Nanobody substitutions against a DUF1127 domain-containing protein

A leucine at the end of a target helix, surrounded by aromatic side chains of the starting nanobody, is the landmark of this site on a DUF1127 domain-containing protein from Rhodobacterales. Every structure and every statement about binding here comes from computational prediction, not measurement.

Target sequence: MAYYNDVAQRSDLVERILGTAARLFEAAAERRAQQRIYRTTLTELNALSNRELADLGLHRSELKRVAWESAQDVAA

Starting nanobody: QVQLQESGGGLVQAGGSLRLSCAASGNLDNVLFDGWYRQAPGKEREFVASITRGGSTRYADSVKGRFTISRDNAKNTVYLQMNSLKPEDTAVYYCAVLILSLTGDPGLQKYWGQGTQVTVSS

Modelled complex:
Amino acid sequence: MAYYNDVAQRSDLVERILGTAARLFEAAAERRAQQRIYRTTLTELNALSNRELADLGLHRSELKRVAWESAQDVAA
Amino acid sequence: QVQLQESGGGLVQAGGSLRLSCAASGNLDNVLFDGWYRQAPGKEREFVASITRGGSTRYADSVKGRFTISRDNAKNTVYLQMNSLKPEDTAVYYCAVLILSLTGDPGLQKYWGQGTQVTVSS
């Protein structure tokens, strides 16, 4: 343990840097996935007619909120 | 696939109360919202109440102030508390969920329960 410290410390620092970069990439990918889900959901909801929305109990003014909530739950 | 089971219907006198339950099972990962709908004899199915994944609620004007929708996420169950019931509330009540399919081509899917009869006598 002791006289492998310099190699182990340098390797451990490299691993921590790579781990941090991986976590940042994963966070950015997650935010992009949330945006994709938001846009997809909103597109599908906007394609519904006013009659179809009323039958579901939705108003067109709330579709962005519904889509946003859906995208947030997937990320959580 | 999603499966919905309604319960809690029955016969009640006007002014009374009932609580309907809708237990959901299956793949619930992408549910956008849950809703209650009703169909009286000779009429089209109509919206009663809904609750979004984020907890926002809407009600038909005819039930506003008398009915309350809620969700227990731990049990995957949605409730409809019906107070001050009137004979015109008599109908088969259905729960439904709206799901966005995320596989392949995206699409909205709606699943219905079997329905539970609510009868309000005068």
């Amino acid at each position: 343990m002791a006289y492998y410290n310099d190699v182990a410390q340098r390797s451990d620092l490299v691993e921590r840097i790579l781990g941090t970069a991986a976590r940042l990439f994963e966070a950015a990918a997650e935010r992009r996935a949330q945006q994709r889900i938001y846009r997809t959901t909103l597109t599908e909801l906007n394609a519904l007619s006013n009659r179809e929305l009323a039958d579901l109990g939705l108003h067109r003014s709330e579709l962005k909120r519904v889509a946003w909530e859906s995208a947030q739950d997937v990320a959580a | 696939q999603v499966q919905l089971q309604e319960s809690g219907g029955g016969l009640v006198q006007a002014g009374g109360s009932l609580r309907l339950s809708c237990a959901a099972s299956g793949n619930l990962d992408n549910v956008l919202f849950d809703g209650w709908y009703r169909q009286a004899p000779g009429k089209e199915r109509e919206f009663v109440a809904s609750i979004t994944r984020g907890g926002s609620t809407r009600y038909a004007d005819s039930v506003k102030g008398r009915f309350t929708i809620s969700r227990d996420n731990a049990k995957n169950t949605v409730y409809l508390q019906m107070n001050s019931l009137k004979p015109e509330d008599t109908a088969v009540y259905y729960c439904a969920v709206l799901i966005l399919s995320l596989t392949g081509d995206p699409g909205l899917q709606k699943y219905w329960g079997q329905g539970t009869q609510v009868t309000v006598s005068s």

Numbering is sequential along each chain, not an antibody scheme. That leucine is target L56, met by nanobody F33, Y37, F47 and K110. CDR3 lies against the target helix carrying T40, T41, E44 and L45, while CDR2 makes mostly polar contacts with the helix carrying E62, R65 and E69. Each step alters the reference, the best design so far, and is compared with it.

1. F33E with L98M is predicted to weaken binding. In the reference, F33 in CDR1 rests on target L56 and L58, and L98 in CDR3 grazes target L45 and L56. The variant has no reliable pose. A carboxylate among leucines is probably costly, though the methionine may contribute.

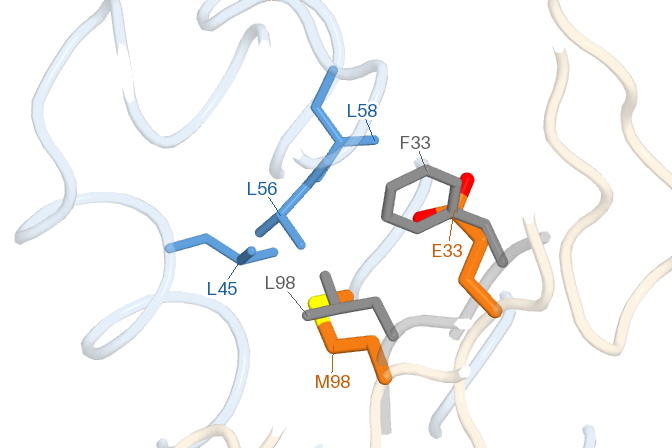
F33E and L98M near target L45, L56 and L58, with old side chains gray, new ones orange and target residues blue. In every panel, a dashed line is a polar contact in that particular model; some don't hold up in repeat predictions, and the text doesn't count them.

2. T52N and G54D, both in CDR2, are expected to reduce affinity. The T52 side chain and G54 backbone originally hydrogen-bond to target E69, and the variant cannot be placed with confidence. Repulsion between the new aspartate and that glutamate is a plausible cause.

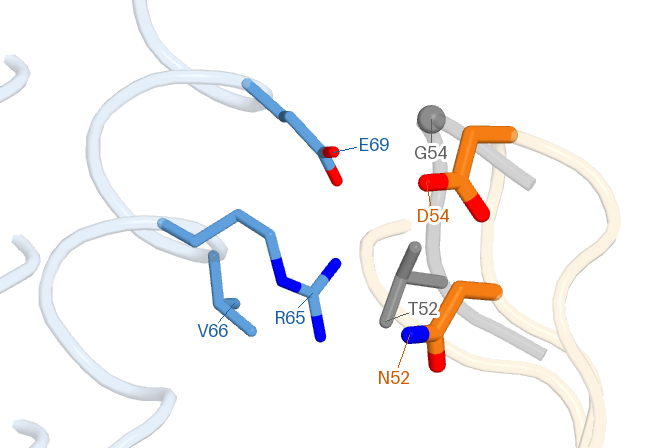
T52N and G54D beside target R65, V66 and E69.

3. S50T with L98W leaves predicted binding about the same. Both positions had only marginal contacts. Now T50 in CDR2 packs against target L56 and hydrogen-bonds to its backbone, W98 covers target L48 and L56, and nanobody F33 reaches target L45 and V66. However, nanobody Y37 leaves target L56 for the backbone of D55, and nanobody T52 loses its bond to target E69. The gains and losses apparently cancel.

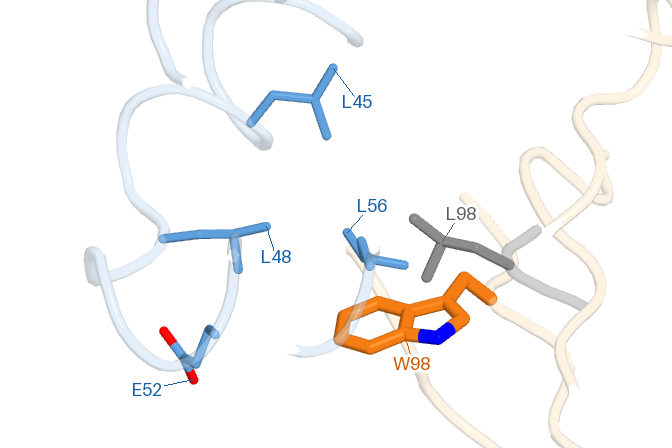
L98W among target L45, L48, E52 and L56.

4. N30V with G54W is predicted to destabilize the complex. N30 in CDR1 only brushes target V74, whereas G54 bonds through its backbone to target E69. No dependable pose emerges. An indole may be too bulky there, but the valine's share is unknown.

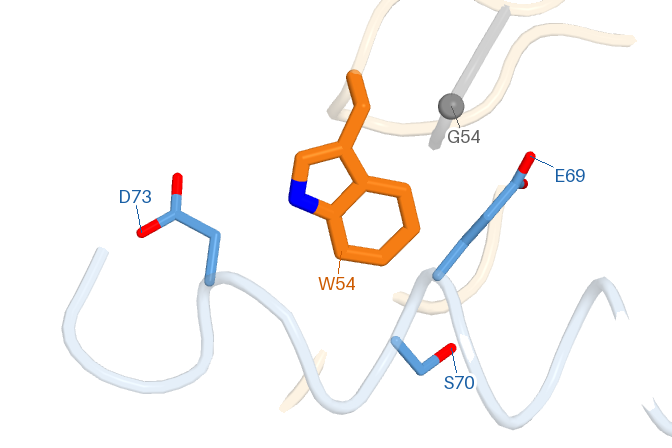
G54W near target E69, S70 and D73.

5. G55D makes no appreciable difference to expected affinity. Neither residue at this CDR2 position holds a steady target contact, which probably explains why the charge is tolerated. Nanobody R53 stops packing on target D73, at no evident cost.

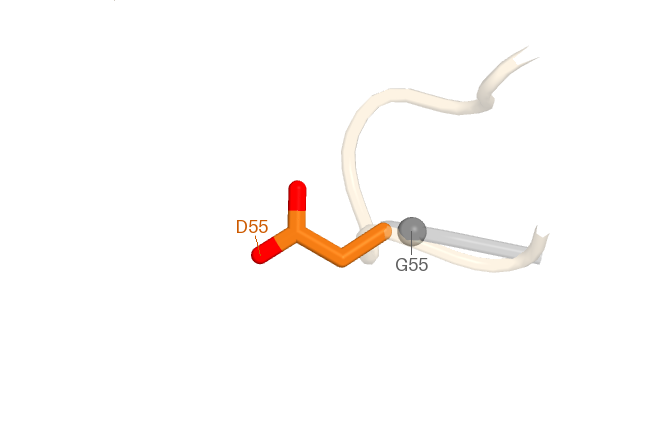
G55D, with no target residue close enough to be drawn.

6. With S56L and L108S, binding is predicted to weaken. S56 in CDR2 had hydrogen-bonded to target R65, and L108 in CDR3 had nestled against target E44, L45 and L48. The new pose is uncertain. Leucine lacks the hydroxyl and serine lacks the nonpolar bulk, so either could be responsible.

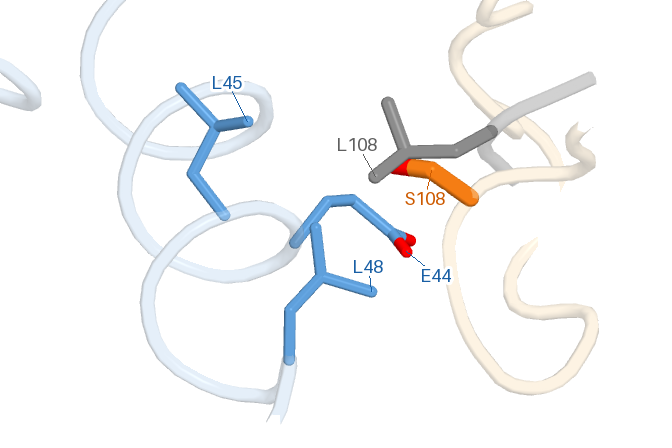
L108S facing target E44, L45 and L48.

7. R58K has essentially no effect on the predicted stability of the complex. Like arginine, lysine at this CDR2 position forms a salt bridge with target E62 and a hydrogen bond to the backbone of target G57. A long, positive side chain of either kind seems sufficient.

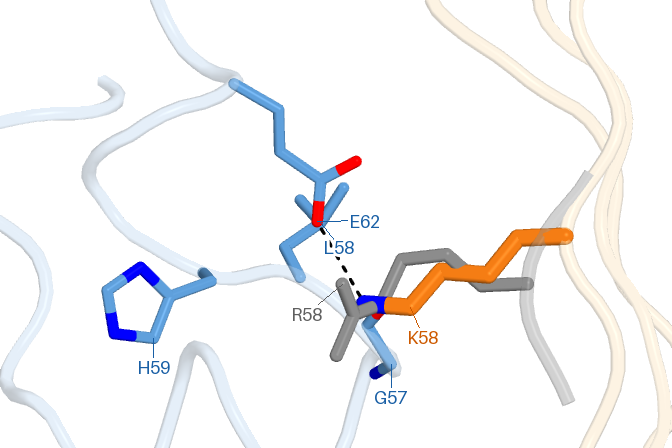
R58K beside target G57, L58, H59 and E62.

8. D29L and L32I, both in CDR1, are expected to enhance affinity, and the variant becomes the reference. Position 29 has no steady target contact before or after. I32 keeps the leucine's contact with target T41 and adds S70, spanning two helices, while nanobody R53 loses its packing on target D73. The branched isoleucine may fit better, although an indirect effect of L29 cannot be excluded.

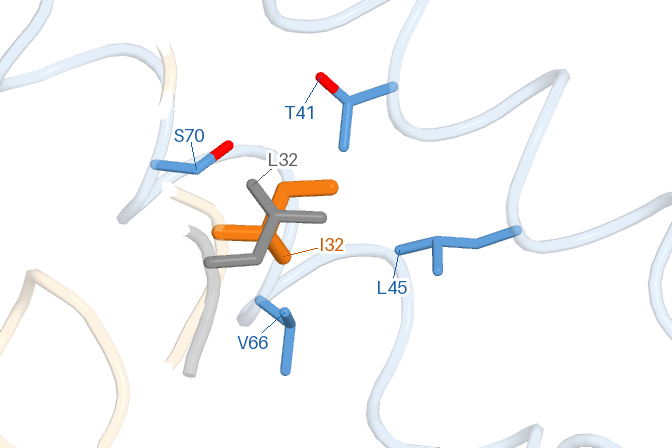
L32I among target T41, L45, V66 and S70.

9. L100F with L108F, both in CDR3, is predicted to destabilize the complex. F100 adds target E44 to the leucine's contacts with T40 and T41, and F108 retains target E44, L45 and L48. Elsewhere, nanobody I32 shifts from target T41 to V66 and nanobody L98 gains target L56, but framework Y37 and F47 lose their packing on target L56 and G57, respectively. The larger rings may be unseating the framework.

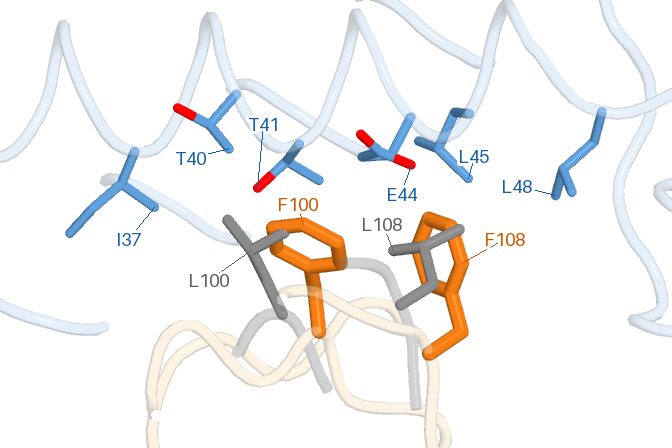
L100F and L108F along target I37, T40, T41, E44, L45 and L48.

10. G54N with L108F is expected to reduce affinity. In this reference G54 makes only glancing contact with target E69, while L108 sits on target E44, L45 and L48. The variant gives no trustworthy pose. Suspicion falls on F108, shared with step 9, though neither step isolates it.

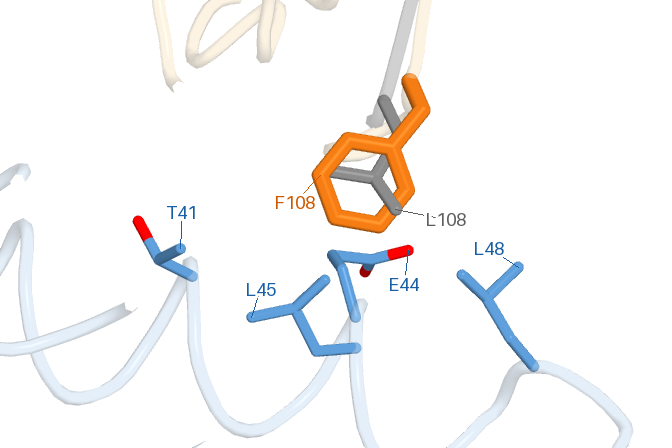
L108F near target T41, E44, L45 and L48.

11. R53P with K110L is predicted to strengthen binding, and both are carried forward. R53 in CDR2 had packed on target S70 and formed a salt bridge with D73; proline gives up the bridge and packs on both. L110 in CDR3 touches target L56 as lysine did, and nanobody T52 gains packing on target E69. Proline may stiffen the loop and leucine removes a charge beside a nonpolar residue, but their contributions cannot be separated.

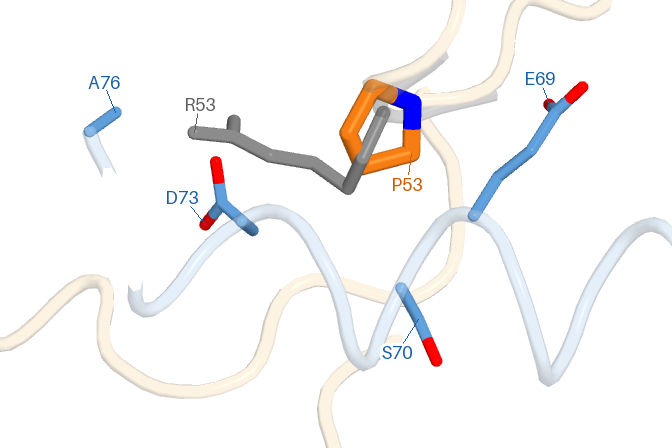
R53P beside target E69, S70, D73 and A76.

12. T52N with G54N leaves expected affinity about level. N52 keeps the hydrogen bond to target E69 but loses the threonine's packing, while N54 both bonds to and packs on a glutamate that glycine hardly reached. Both amides are tolerated here, which hints that D54 and F108 were the liabilities in steps 2 and 10, although the reference has since changed.

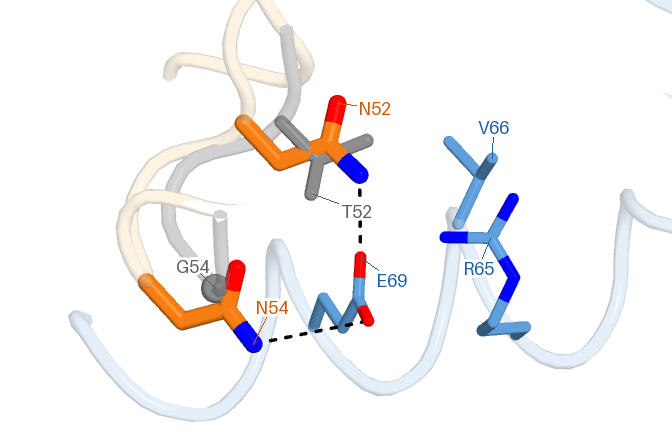
T52N and G54N next to target R65, V66 and E69.

13. For S50A with G54S, predicted binding is much the same. Position 50 has no steady target contact either way, and S54 skims target E69 just as glycine does. Nanobody F33 and R58 lose packing on target L56 and E62, respectively, without evident penalty. These small side chains seem to offer little new surface.

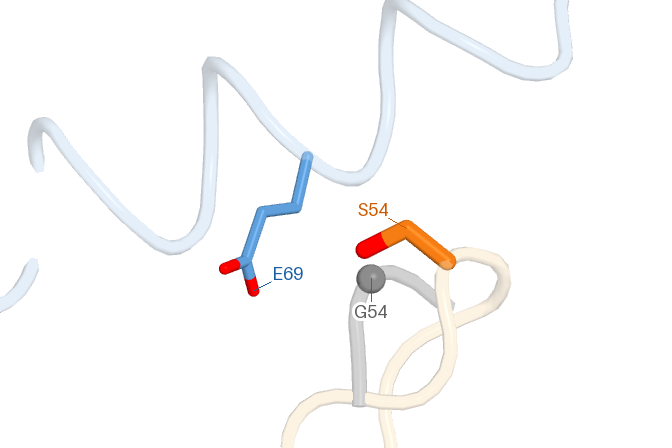
G54S near target E69.

14. G54V is predicted to stabilize the complex and enters the reference. Where glycine scarcely met target E69, valine packs on both E69 and Q72. As a lone substitution it earns the credit, probably by covering the aliphatic stems of these polar side chains. It offers more nonpolar surface than serine or asparagine, without aspartate's charge or tryptophan's bulk.

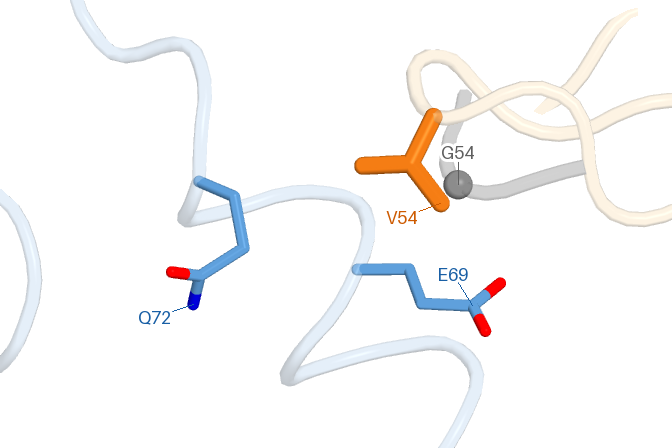
G54V beside target E69 and Q72.

15. S56T leaves the complex about as stable in the prediction. Nanobody S56 now hydrogen-bonds to target E69 rather than R65, and threonine preserves that bond while adding packing. Nanobody L102 also reaches target I37. The hydroxyl may be what matters, since the extra contacts bring no clear benefit.

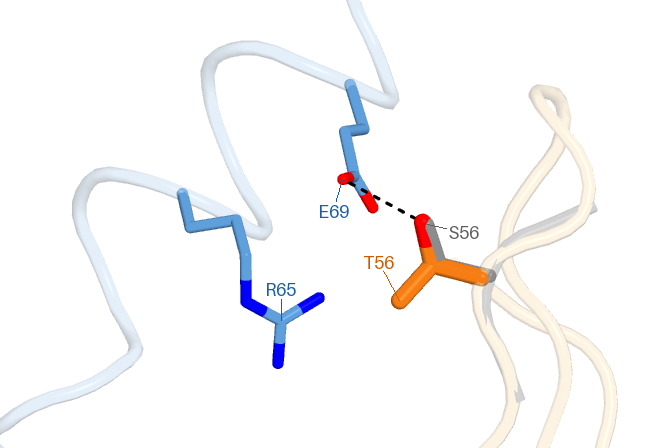
S56T near target R65 and E69.

16. G55D and S56T together are expected to have little effect on affinity. Position 55 again has no steady partner, and T56 again adds packing to the serine's hydrogen bond with target E69. Two substitutions that were neutral separately remain so in combination.

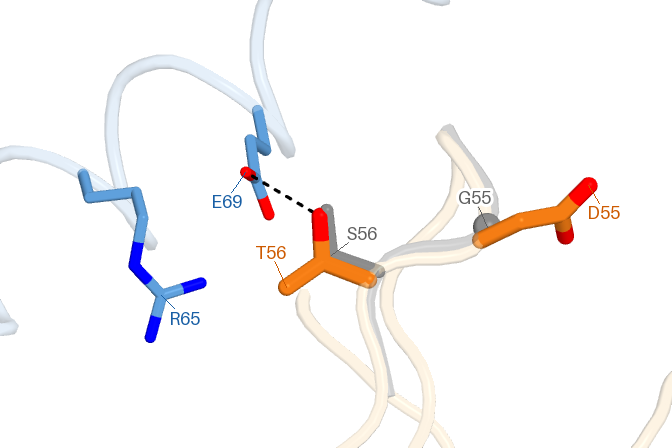
G55D and S56T, with target R65 and E69.

17. L108N with L110F is predicted to weaken binding greatly. The reference leucines cover target E44, L45 and L48 from position 108 and target L56 from position 110, and the variant has no credible pose. An amide probably suits the nonpolar patch poorly, and the ring may crowd target L56. Every replacement of L108 so far accompanies a loss, though always alongside a second substitution.

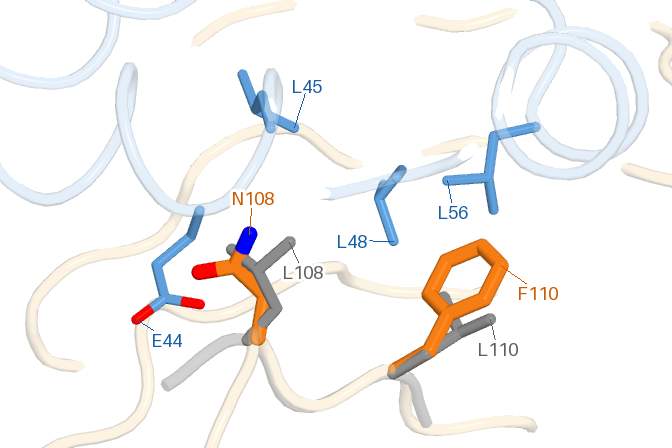
L108N and L110F facing target E44, L45, L48 and L56.

18. I32S with L100G is expected to reduce affinity sharply. I32 had packed on target T41 and S70, and L100 on target T40 and T41. The variant's placement is unresolved. Shortening both side chains presumably strips the nonpolar cover from target T41, and glycine may also loosen CDR3.

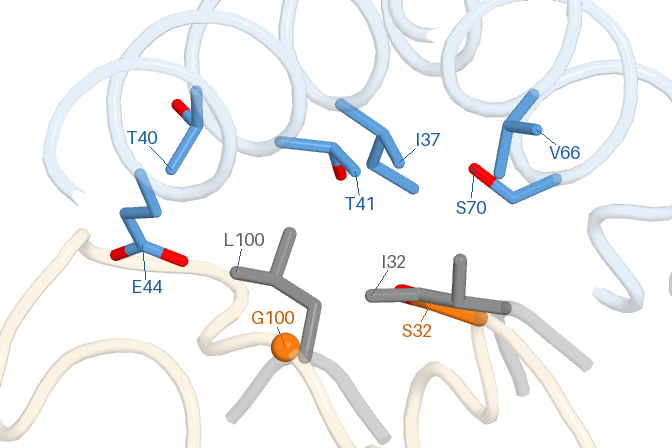
I32S and L100G near target I37, T40, T41, E44, V66 and S70.

The best design is the reference from step 14, carrying D29L, L32I, R53P, G54V and K110L. It is predicted to bind far more strongly than the starting nanobody, with moderate confidence in the modelled interface.

Final nanobody: QVQLQESGGGLVQAGGSLRLSCAASGNLLNVIFDGWYRQAPGKEREFVASITPVGSTRYADSVKGRFTISRDNAKNTVYLQMNSLKPEDTAVYYCAVLILSLTGDPGLQLYWGQGTQVTVSS

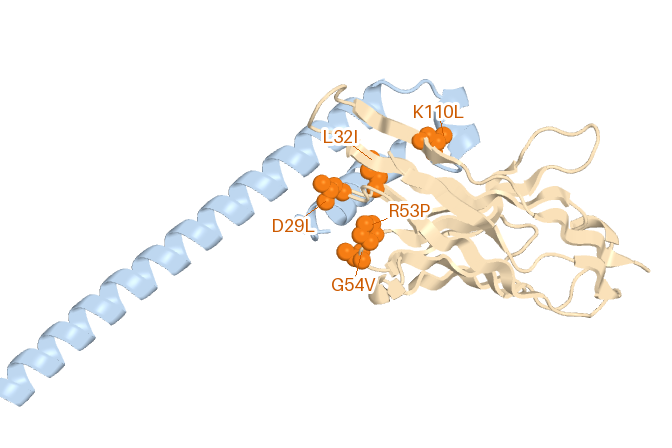
The final complex, with the target pale blue, the nanobody pale orange and side chains that differ from the start as orange spheres.

The predictions favor a nonpolar core of medium-sized aliphatic side chains: nanobody I32 and L100 around target T41, L108 against target L45 and L48, and L110 against target L56. Nanobody F33, Y37 and F47 supply aromatic cover for the target's L56 to L58 stretch. Most of this evidence comes from paired substitutions, so individual preferences remain inferences.

Around that core, the models retain hydrogen-bond donors at nanobody 52 and 56 for target E69, arginine or lysine at 58 for target E62, and an untested salt bridge from nanobody E44 to target R51. They favor valine at 54, the clearest single gain, and accept proline at 53, while 50 and 55 tolerate the changes tried. The predictions argue against acidic residues at 33 or 54, tryptophan at 54, shrinking 32 and 100 together, and polar or aromatic replacements for L108.